Designing a nanobody against a DUF2815 family protein

The target is a DUF2815 family protein from Pseudomonadota, or possibly one domain of it. Its binding site consists mostly of loops, bordered by helices, and mixes hydrophobic side chains with charged ones.

Target sequence: MKKVIATSFADPKDVERYNKVLAETGSEKAALQAGDNGVGAWGDITATEEEAICALPPEVIKEKWGSLKQAKRKPVAVKYVDVVVTGVLGDIMPSVKNIKNGAGIDLNPGFAIRLGLKPPFKTDVEWEWGDGG

Starting nanobody sequence: EVQLVESGGGLVQPGRSLTLSCAASGFTSEYSAMGWYRQAPGKQRELVAAIGSVLTDYADSVKGRFTISRDNAKNSIYLQMNSLRPEDTALYYCARSLSPRYRFHFDYWGQGTQVTVSS

A model of the two together, with the target as the first chain:
């Protein structure tokens, strides 16, 4: 497993803020500056507790799968303390050079609740691709 | 590799129209944001128009004159520029993110296409 910093994404309060600003302004740009729309790069709904969904940097994804398109919904196992949860890849983080908070993985509410984490968080986890081949 | 290639720039008279095109390759998604930015000499790069999943945004200076559109089948966006003015003269860049949730941290930029509006 790889050791990285995990941060939360698609947090309920961020989704609420996105929707509020969108309704007030009619601007998707302003809404995305204020919050999170709860949709991943391949169209998965990330703002949910019903499914564990993560995001990874594009370089990490391409290293394993050769392309970003081939990696949609690939299994990802995440370990926090003594708990291991397997979910799917459903979004893409910025390029590693553009990540300023040191995060190596983002975890949605579905991962958070199963790992016993309360958003927002920034914590150490271990992760690996969820199948051996 | 994600690439963005702009085309359609040129020299035109005030009041005329141009259509800019941006072809994306490598990875494309209808869910991610794309946009047109412009930079005039000595000025900062500014957003002209952006297209997200369902909504569009425009700079106030181009509203009513410019229209952004997307053709997901061709992995392309377009900028229809009508009623061009000399102050629209700039290098126009296409830009994109890979994820719809990013706050205009566009990771990928084209090389730009020049638009010059002059008599």
């Amino acid at each position: 497993m790889k050791k990285v910093i995990a941060t939360s994404f698609a947090d309920p309060k961020d989704v609420e803020r996105y929707n509020k600003v969108l309704a007030e302004t009619g601007s998707e740009k302003a809404a995305l500056q204020a919050g999170d729309n709860g949709v991943g790069a391949w169209g998965d709904i990330t703002a949910t507790e019903e499914e564990a969904i993560c995001a990874l940097p594009p370089e990490v994804i391409k290293e394993k799968w050769g392309s970003l398109k081939q990696a949609k919904r690939k299994p990802v196992a995440v370990k926090y303390v003594d708990v291991v949860v397997t979910g799917v890849l459903g979004d893409i983080m910025p390029s590693v050079k553009n990540i300023k908070n040191g995060a190596g993985i983002d975890l949605n509410p579905g991962f958070a609740i199963r790992l016993g984490l309360k958003p927002p968080f920034k914590t150490d986890v271990e992760w690996e691709w969820g199948d051996g081949g | 590799e994600v690439q963005l290639v702009e085309s359609g720039g040129g020299l035109v008279q005030p009041g005329r129209s141009l259509t800019l095109s941006c072809a994306a390759s490598g990875f494309t998604s209808e869910y991610s944001a794309m946009g047109w930015y412009r930079q005039a000499p000595g000025k900062q790069r500014e957003l002209v128009a952006a297209i997200g999943s369902v909504l569009t945004d425009y700079a106030d200076s181009v509203k009513g004159r410019f229209t952004i559109s997307r053709d997901n089948a061709k992995n392309s966006i377009y900028l229809q520029m009508n009623s061009l003015r000399p102050e629209d003269t700039a290098l126009y860049y296409c830009a994109r993110s890979l994820s719809p949730r990013y706050r205009f941290h566009f990771d990928y930029w084209g090389q730009g296409t020049q638009v010059t509006v002059s008599s």

Residues are numbered sequentially along each chain, not by an antibody scheme, and every substitution is in the nanobody, whose binding loops are CDR1, CDR2 and CDR3. All structures and effects on binding are computed, and none has been tested by experiment.

1. We begin with glycine in place of Ser97, a CDR3 residue with no lasting target contact. Following this substitution, how does binding compare with that of the starting design? Prediction: The mutant binds far worse. It has no reliable placement on the target. Glycine frees the backbone, so the serine may help by holding CDR3 in shape.

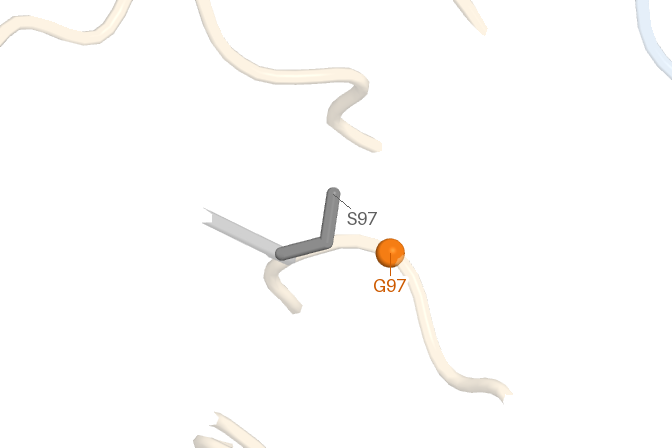
Glycine in place of Ser97 is overlaid on the earlier pose, with old side chains gray, new ones orange and target residues blue in the close-ups, though here no target residue is near enough to draw. The close-ups each come from a single predicted structure, whose polar contacts are dashed; the description keeps to bonds found in a majority of the models.

2. Tyr102 in CDR3 rests against the target's Met93 and Pro94. Does phenylalanine in place of Tyr102 leave binding unchanged? Prediction: No, binding goes down sharply. No convincing complex forms in the model. Only a hydroxyl is removed, and the tyrosine's contacts do not explain why that matters here.

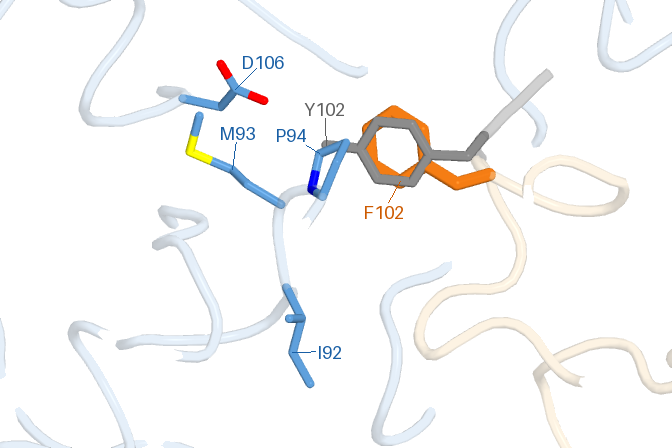
Phenylalanine in place of Tyr102, with target Ile92, Met93, Pro94 and Asp106.

3. Leu98 in CDR3 lies against the target's Pro58 and Ile92. Does tyrosine in place of Leu98 improve binding? Prediction: No, it is a regression. The nanobody's position becomes uncertain. This hydrophobic patch may suit leucine better than a longer, rigid ring with a polar tip.

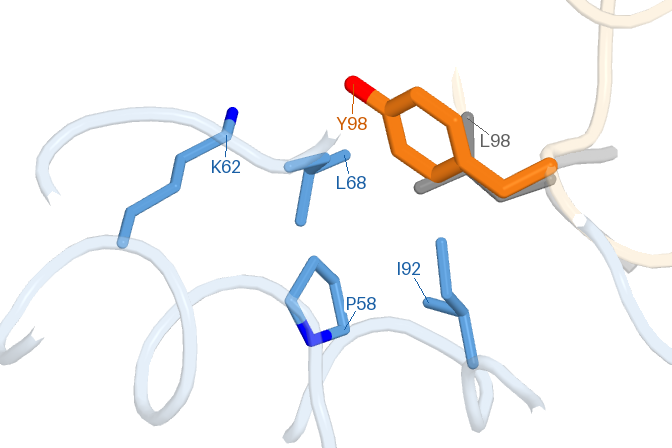
Tyrosine in place of Leu98, with target Pro58, Lys62, Leu68 and Ile92.

4. Gly52 in CDR2 just grazes the target's Glu28. Is a mutant with threonine in place of Gly52 likely to gain or lose affinity? Prediction: It is likely to lose affinity. No clear binding arrangement emerges. Perhaps the loop, with its present neighbors, cannot easily accommodate a branched side chain.

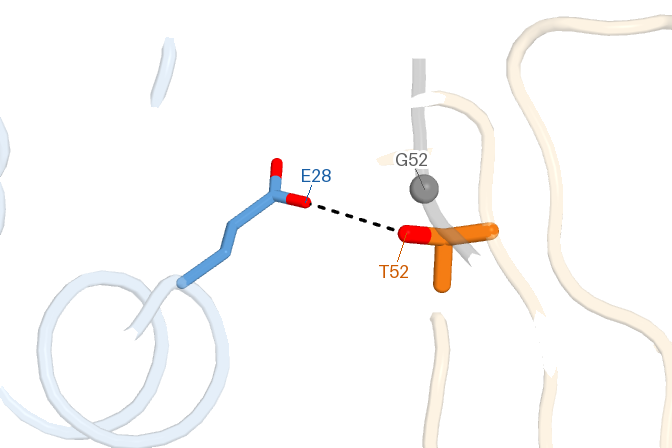
Threonine in place of Gly52, with target Glu28.

5. Pro100 in CDR3 sits against the target's Val39 and Gly40. With asparagine in place of Pro100, how does the mutant compare with the best design so far, still the starting one? Prediction: It binds worse. The asparagine loses both contacts and only brushes the target's Asp91. Proline probably supplies both a snug nonpolar surface and a fixed bend in the loop.

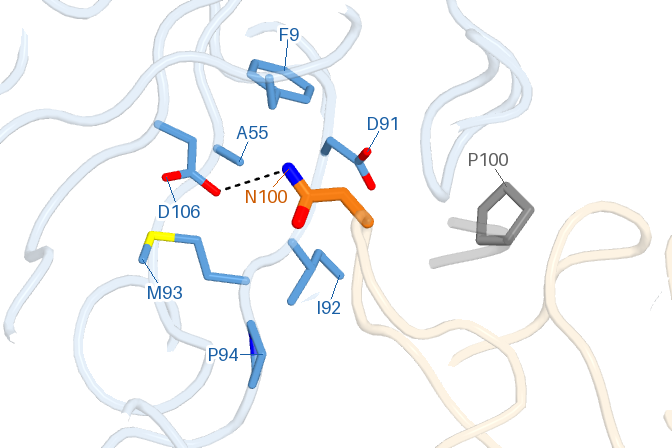
Asparagine in place of Pro100, with the old binder overlaid on the new pose near target Phe9, Asp91, Ile92 and Asp106.

6. Now take proline in place of Ala33, valine in place of Ser53, phenylalanine in place of Tyr102 and glutamine in place of His105. Ser53 in CDR2 hydrogen-bonds to the target's Glu28, and Tyr102 meets the target's Met93 and Pro94, while Ala33 in CDR1 and His105 in CDR3 make no regular contact. Do these substitutions leave binding unchanged? Prediction: No, binding goes up, and all four are carried forward in the best design so far. None of the new residues touches the target consistently, but the nanobody's Pro100 gains a backbone hydrogen bond to the target's Asn37. The loops may have settled differently, although no single substitution can take the credit. Notice that Phe102, harmful alone, is tolerated in this company.

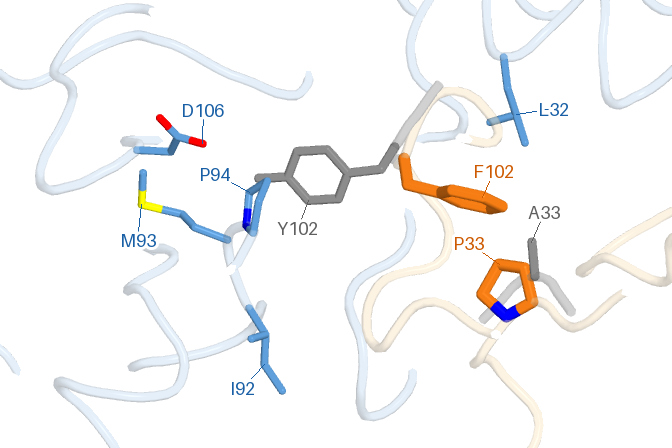
Phenylalanine in place of Tyr102 and proline in place of Ala33, with target Leu32, Ile92, Met93, Pro94 and Asp106.

7. In this new background, Leu98 still contacts the target's Pro58 and Ile92. Is tyrosine in place of Leu98 an improvement here? Prediction: No, it is a large regression. Again the model cannot place the nanobody with confidence. A loss in both backgrounds strengthens the inference that tyrosine fits this patch poorly.

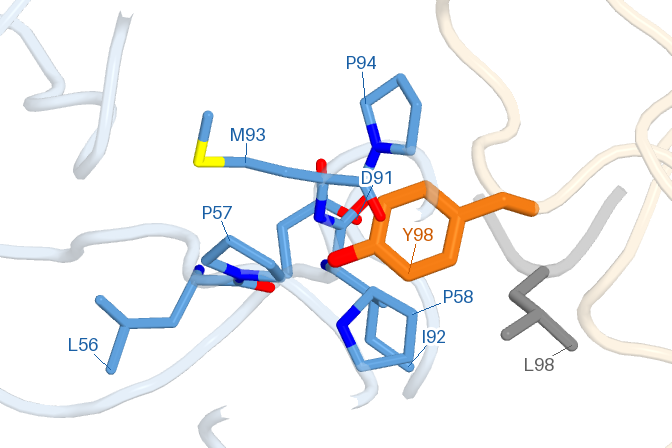
Tyrosine in place of Leu98, overlaid on the earlier pose near target Pro57, Pro58, Asp91 and Ile92.

8. Consider serine in place of Tyr31, arginine in place of Leu55, valine in place of Leu98 and isoleucine in place of Arg101. Tyr31 in CDR1 touches the target's Trp42 and Gly43, Leu55 in CDR2 its Glu28, and Leu98 its Pro58 and Ile92. Arg101 in CDR3 lies against the target's Phe9 and Asp36 and forms salt bridges with its Asp91 and Asp106. Is affinity likely to rise or fall? Prediction: It is likely to fall steeply. The complex is left poorly defined. Isoleucine cannot pair with the aspartates, and serine and valine offer less packing surface, but we cannot separate these possible costs.

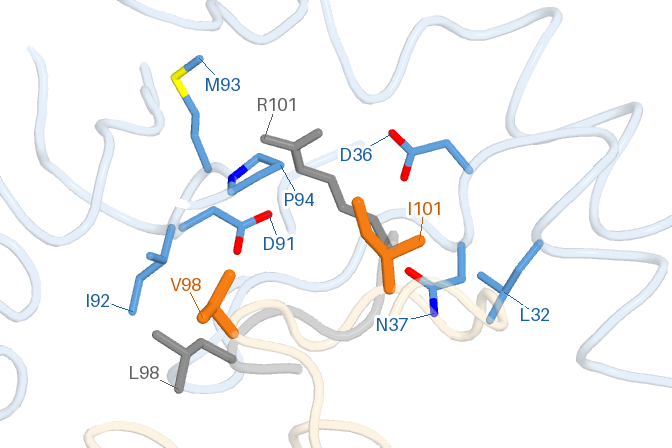
Isoleucine in place of Arg101 and valine in place of Leu98, overlaid on the earlier pose near target Asp36, Asn37, Asp91 and Ile92.

9. Leu55 leans on Glu28, in a helix of the target. With serine in place of Leu55, how does the mutant compare with the best design so far? Prediction: It binds far worse. It finds no dependable seat on the target. A small polar side chain probably cannot cover the glutamate's carbon atoms as leucine does.

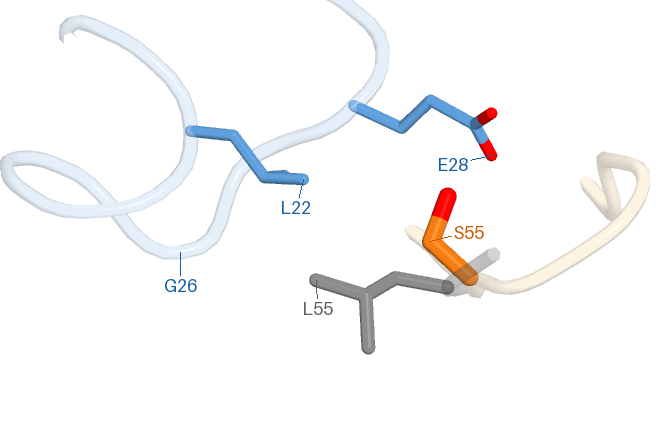
Serine in place of Leu55, overlaid on the earlier pose near target Leu22, Gly26 and Glu28.

10. Asp57 in CDR2 makes only glancing contact with the target's Glu28 and Lys29. Does lysine in place of Asp57 leave binding unchanged? Prediction: No, binding goes down a long way. The model yields no trustworthy contacts. Reversing the charge may bring repulsion from the target's Lys29, or it may disturb CDR2 itself.

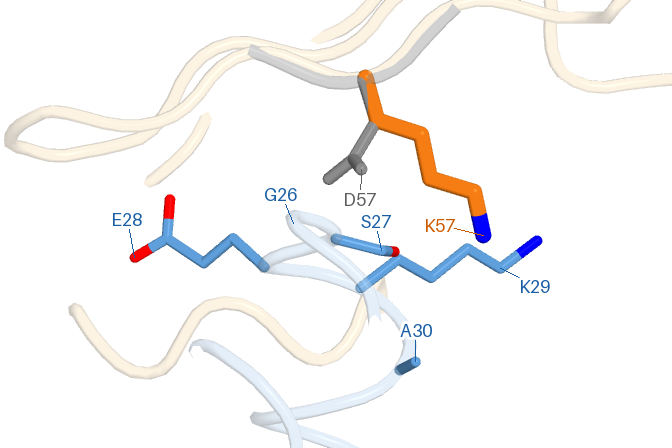
Lysine in place of Asp57, overlaid on the earlier pose near target Ser27, Glu28 and Lys29.

11. Stay with Asp57, at the edge of the target's Glu28 and Lys29. Does tyrosine in place of Asp57 improve binding? Prediction: No, it is a severe regression. The binding arrangement is again unresolved. Tyrosine is neutral, so repulsion cannot explain both results. What both mutants lack is a short acidic side chain, which may matter more than its light contacts suggest.

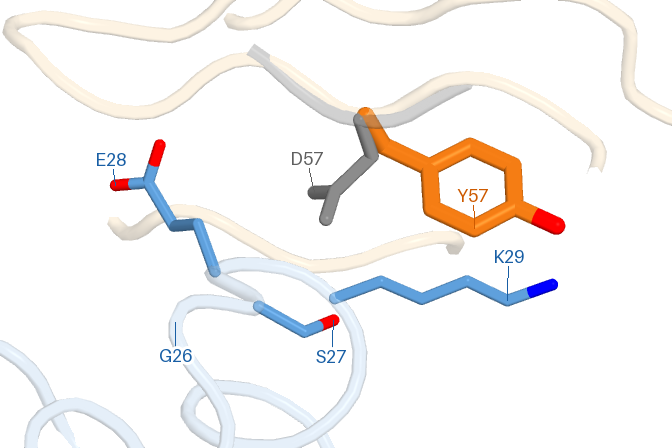
Tyrosine in place of Asp57, overlaid on the earlier pose near target Gly26, Ser27, Glu28 and Lys29.

12. Arg103 in CDR3 rests on the target's Leu32. Is a mutant with lysine in place of Arg103 likely to gain or lose affinity? Prediction: It is likely to lose a great deal. No well-defined complex results. Keeping the positive charge is apparently not enough, and the leucine contact does not explain so large a loss.

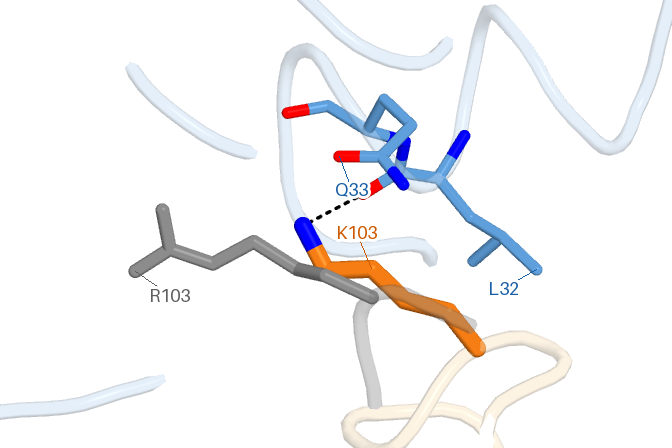
Lysine in place of Arg103, with target Leu32 and Gln33.

13. Next come tryptophan in place of Phe27, valine in place of Ser29, tryptophan in place of Tyr31 and tyrosine in place of Pro100. In CDR1, Phe27 nestles against the target's Trp42, Leu68 and Ile92, Ser29 hydrogen-bonds to its Ala41 backbone, and Tyr31 covers its Trp42 and Gly43. Pro100 engages the target's Asn37, Val39 and Gly40. How does this mutant compare with the best design so far? Prediction: It binds far worse. Its position on the target is unclear. Larger rings may crowd a close fit, and valine has no hydroxyl to offer, but any of the four could be responsible.

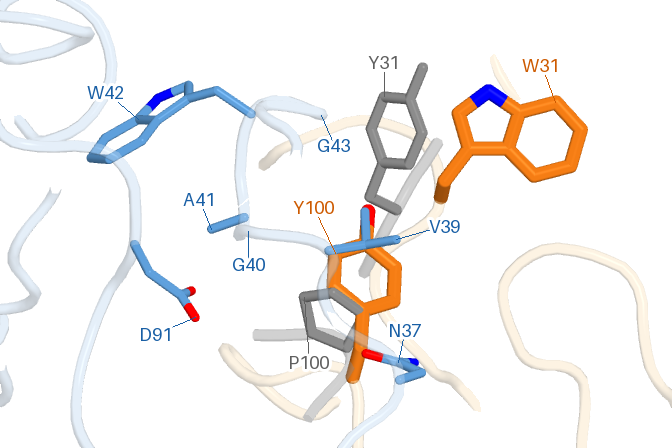
Tyrosine in place of Pro100 and tryptophan in place of Tyr31, overlaid on the earlier pose near target Asn37, Val39, Gly40, Trp42 and Gly43.

14. Take aspartate in place of Phe27, threonine in place of Ser29, isoleucine in place of Leu55 and valine in place of Phe102. Phe27 contacts the target's Trp42, Leu68 and Ile92, Ser29 its Ala41, and Leu55 its Glu28, while Phe102 has no steady partner. Do these substitutions leave binding unchanged? Prediction: No, binding drops greatly. The model settles on no credible complex. Putting a charge against a hydrophobic cluster makes Asp27 a plausible suspect, though this mutant does not isolate it.

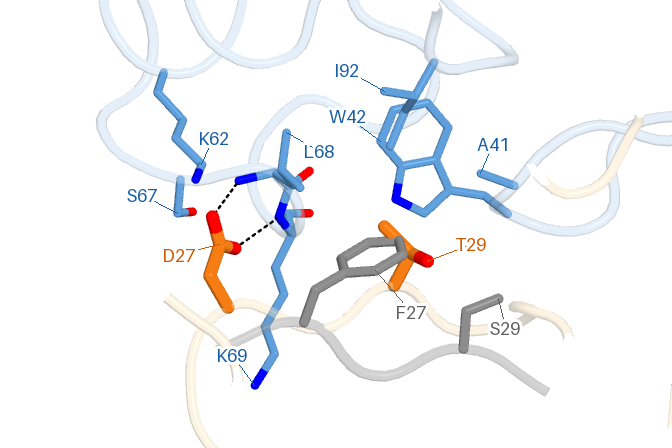
Aspartate in place of Phe27 and threonine in place of Ser29, with target Ala41, Trp42, Leu68 and Ile92.

15. Return to Arg103, lying against the target's Leu32. Does alanine in place of Arg103 improve binding? Prediction: Yes, it is an improvement, and Ala103 joins the best design so far. Alanine scarcely reaches the target's Leu32, and the nanobody's Asp107 loses its hydrogen bond to the target's Asn98, so the contacts do not explain the gain. Since alanine fares better than both arginine and lysine, a small neutral residue may be easier to accommodate here.

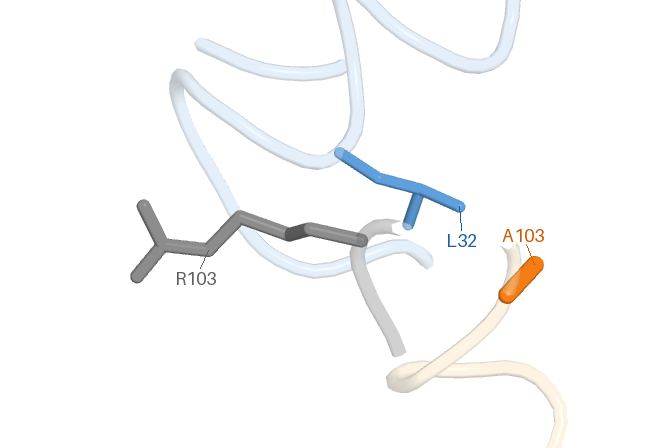
Alanine in place of Arg103, with the old binder overlaid on the new pose near target Leu32.

16. Gly52 still only skims the target's Glu28. In the present background, is threonine in place of Gly52 likely to raise or lower affinity? Prediction: It is likely to raise affinity, and Thr52 is kept. The threonine both hydrogen-bonds to that glutamate and presses against it, while the nanobody's Leu55 gives up a backbone hydrogen bond to the same residue. Recall that this substitution hurts in mutant 4, whose parent already bonds to the glutamate through Ser53. Valine at 53 may leave that role open to threonine, although the other retained substitutions could also matter.

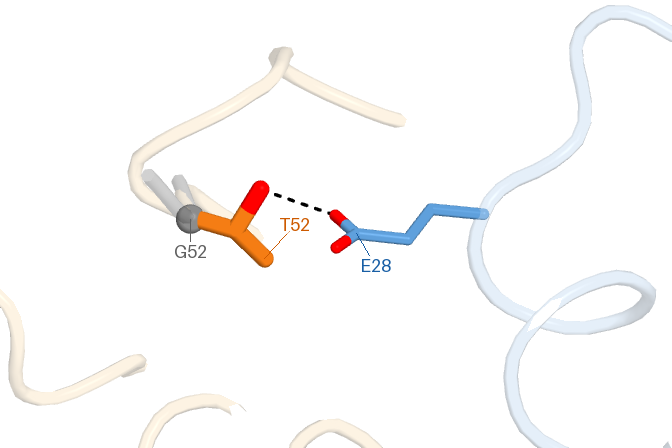
Threonine in place of Gly52, beside target Glu28.

17. In the best design so far, Phe102 now lies against the target's Met93 and Pro94. With proline in place of Phe102, how does binding compare? Prediction: The mutant binds far worse. It cannot be positioned reliably. Proline removes the aromatic ring and restricts the backbone, and either change could unsettle CDR3.

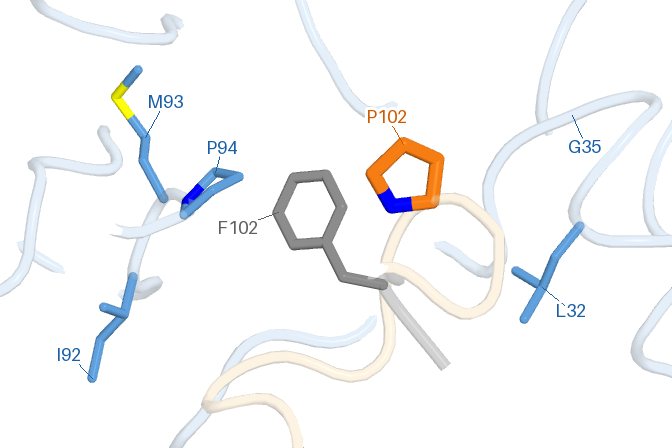
Proline in place of Phe102, overlaid on the earlier pose near target Leu32, Ile92, Met93 and Pro94.

The best design overall is mutant 16, which carries Pro33, Thr52, Val53, Phe102, Ala103 and Gln105. It is predicted to bind far better than the starting nanobody, and its interface is modeled with confidence.

Final sequence: EVQLVESGGGLVQPGRSLTLSCAASGFTSEYSPMGWYRQAPGKQRELVAAITVVLTDYADSVKGRFTISRDNAKNSIYLQMNSLRPEDTALYYCARSLSPRFAFQFDYWGQGTQVTVSS

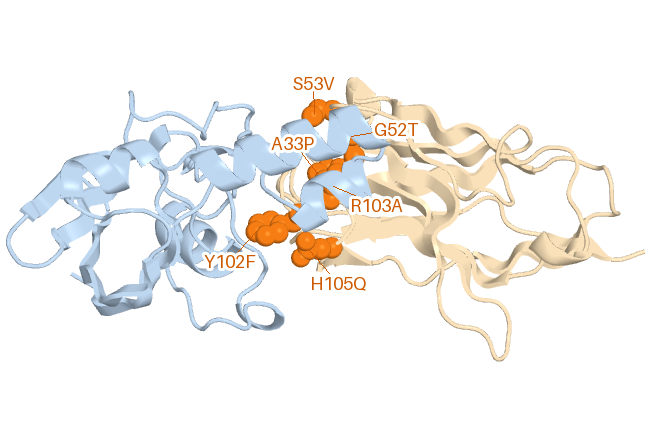
The whole final complex, with the target pale blue, the nanobody pale orange and the side chains that differ from the start as orange spheres.

So what does this target want from a binder? In CDR3, the predictions favor leucine at 98 against the target's Pro58 and Ile92, proline at 100 against its Asn37, Val39 and Gly40, and an aromatic ring at 102 over its Met93 and Pro94. The nanobody's Arg101 pairs with the target's Asp91 and Asp106, although it is never changed alone. Unvaried CDR3 residues complete this surface: Ser99 hydrogen-bonds to the target's Asp91, Phe104 covers its Glu28, Lys29 and Leu32, and Asp107 bonds to its Ser95 and, once again, its Asn98.

In CDR1, the predictions favor keeping the aromatic Phe27 and Tyr31 around the target's Trp42, with the small polar Ser29 between them, though the evidence comes from combined substitutions. In CDR2, they favor surrounding the target's Glu28 with a hydrogen-bonding threonine at 52 and the nonpolar Val54 and Leu55. At the margins, they favor serine at 97, aspartate at 57 and a small neutral residue at 103.

The predictions argue against glycine at 97, tyrosine at 98, asparagine at 100, proline at 102, lysine at 103, serine at 55, and lysine or tyrosine at 57. They also favor Thr52 and Phe102 only in suitable company, since each lowers predicted binding when placed alone in the starting design.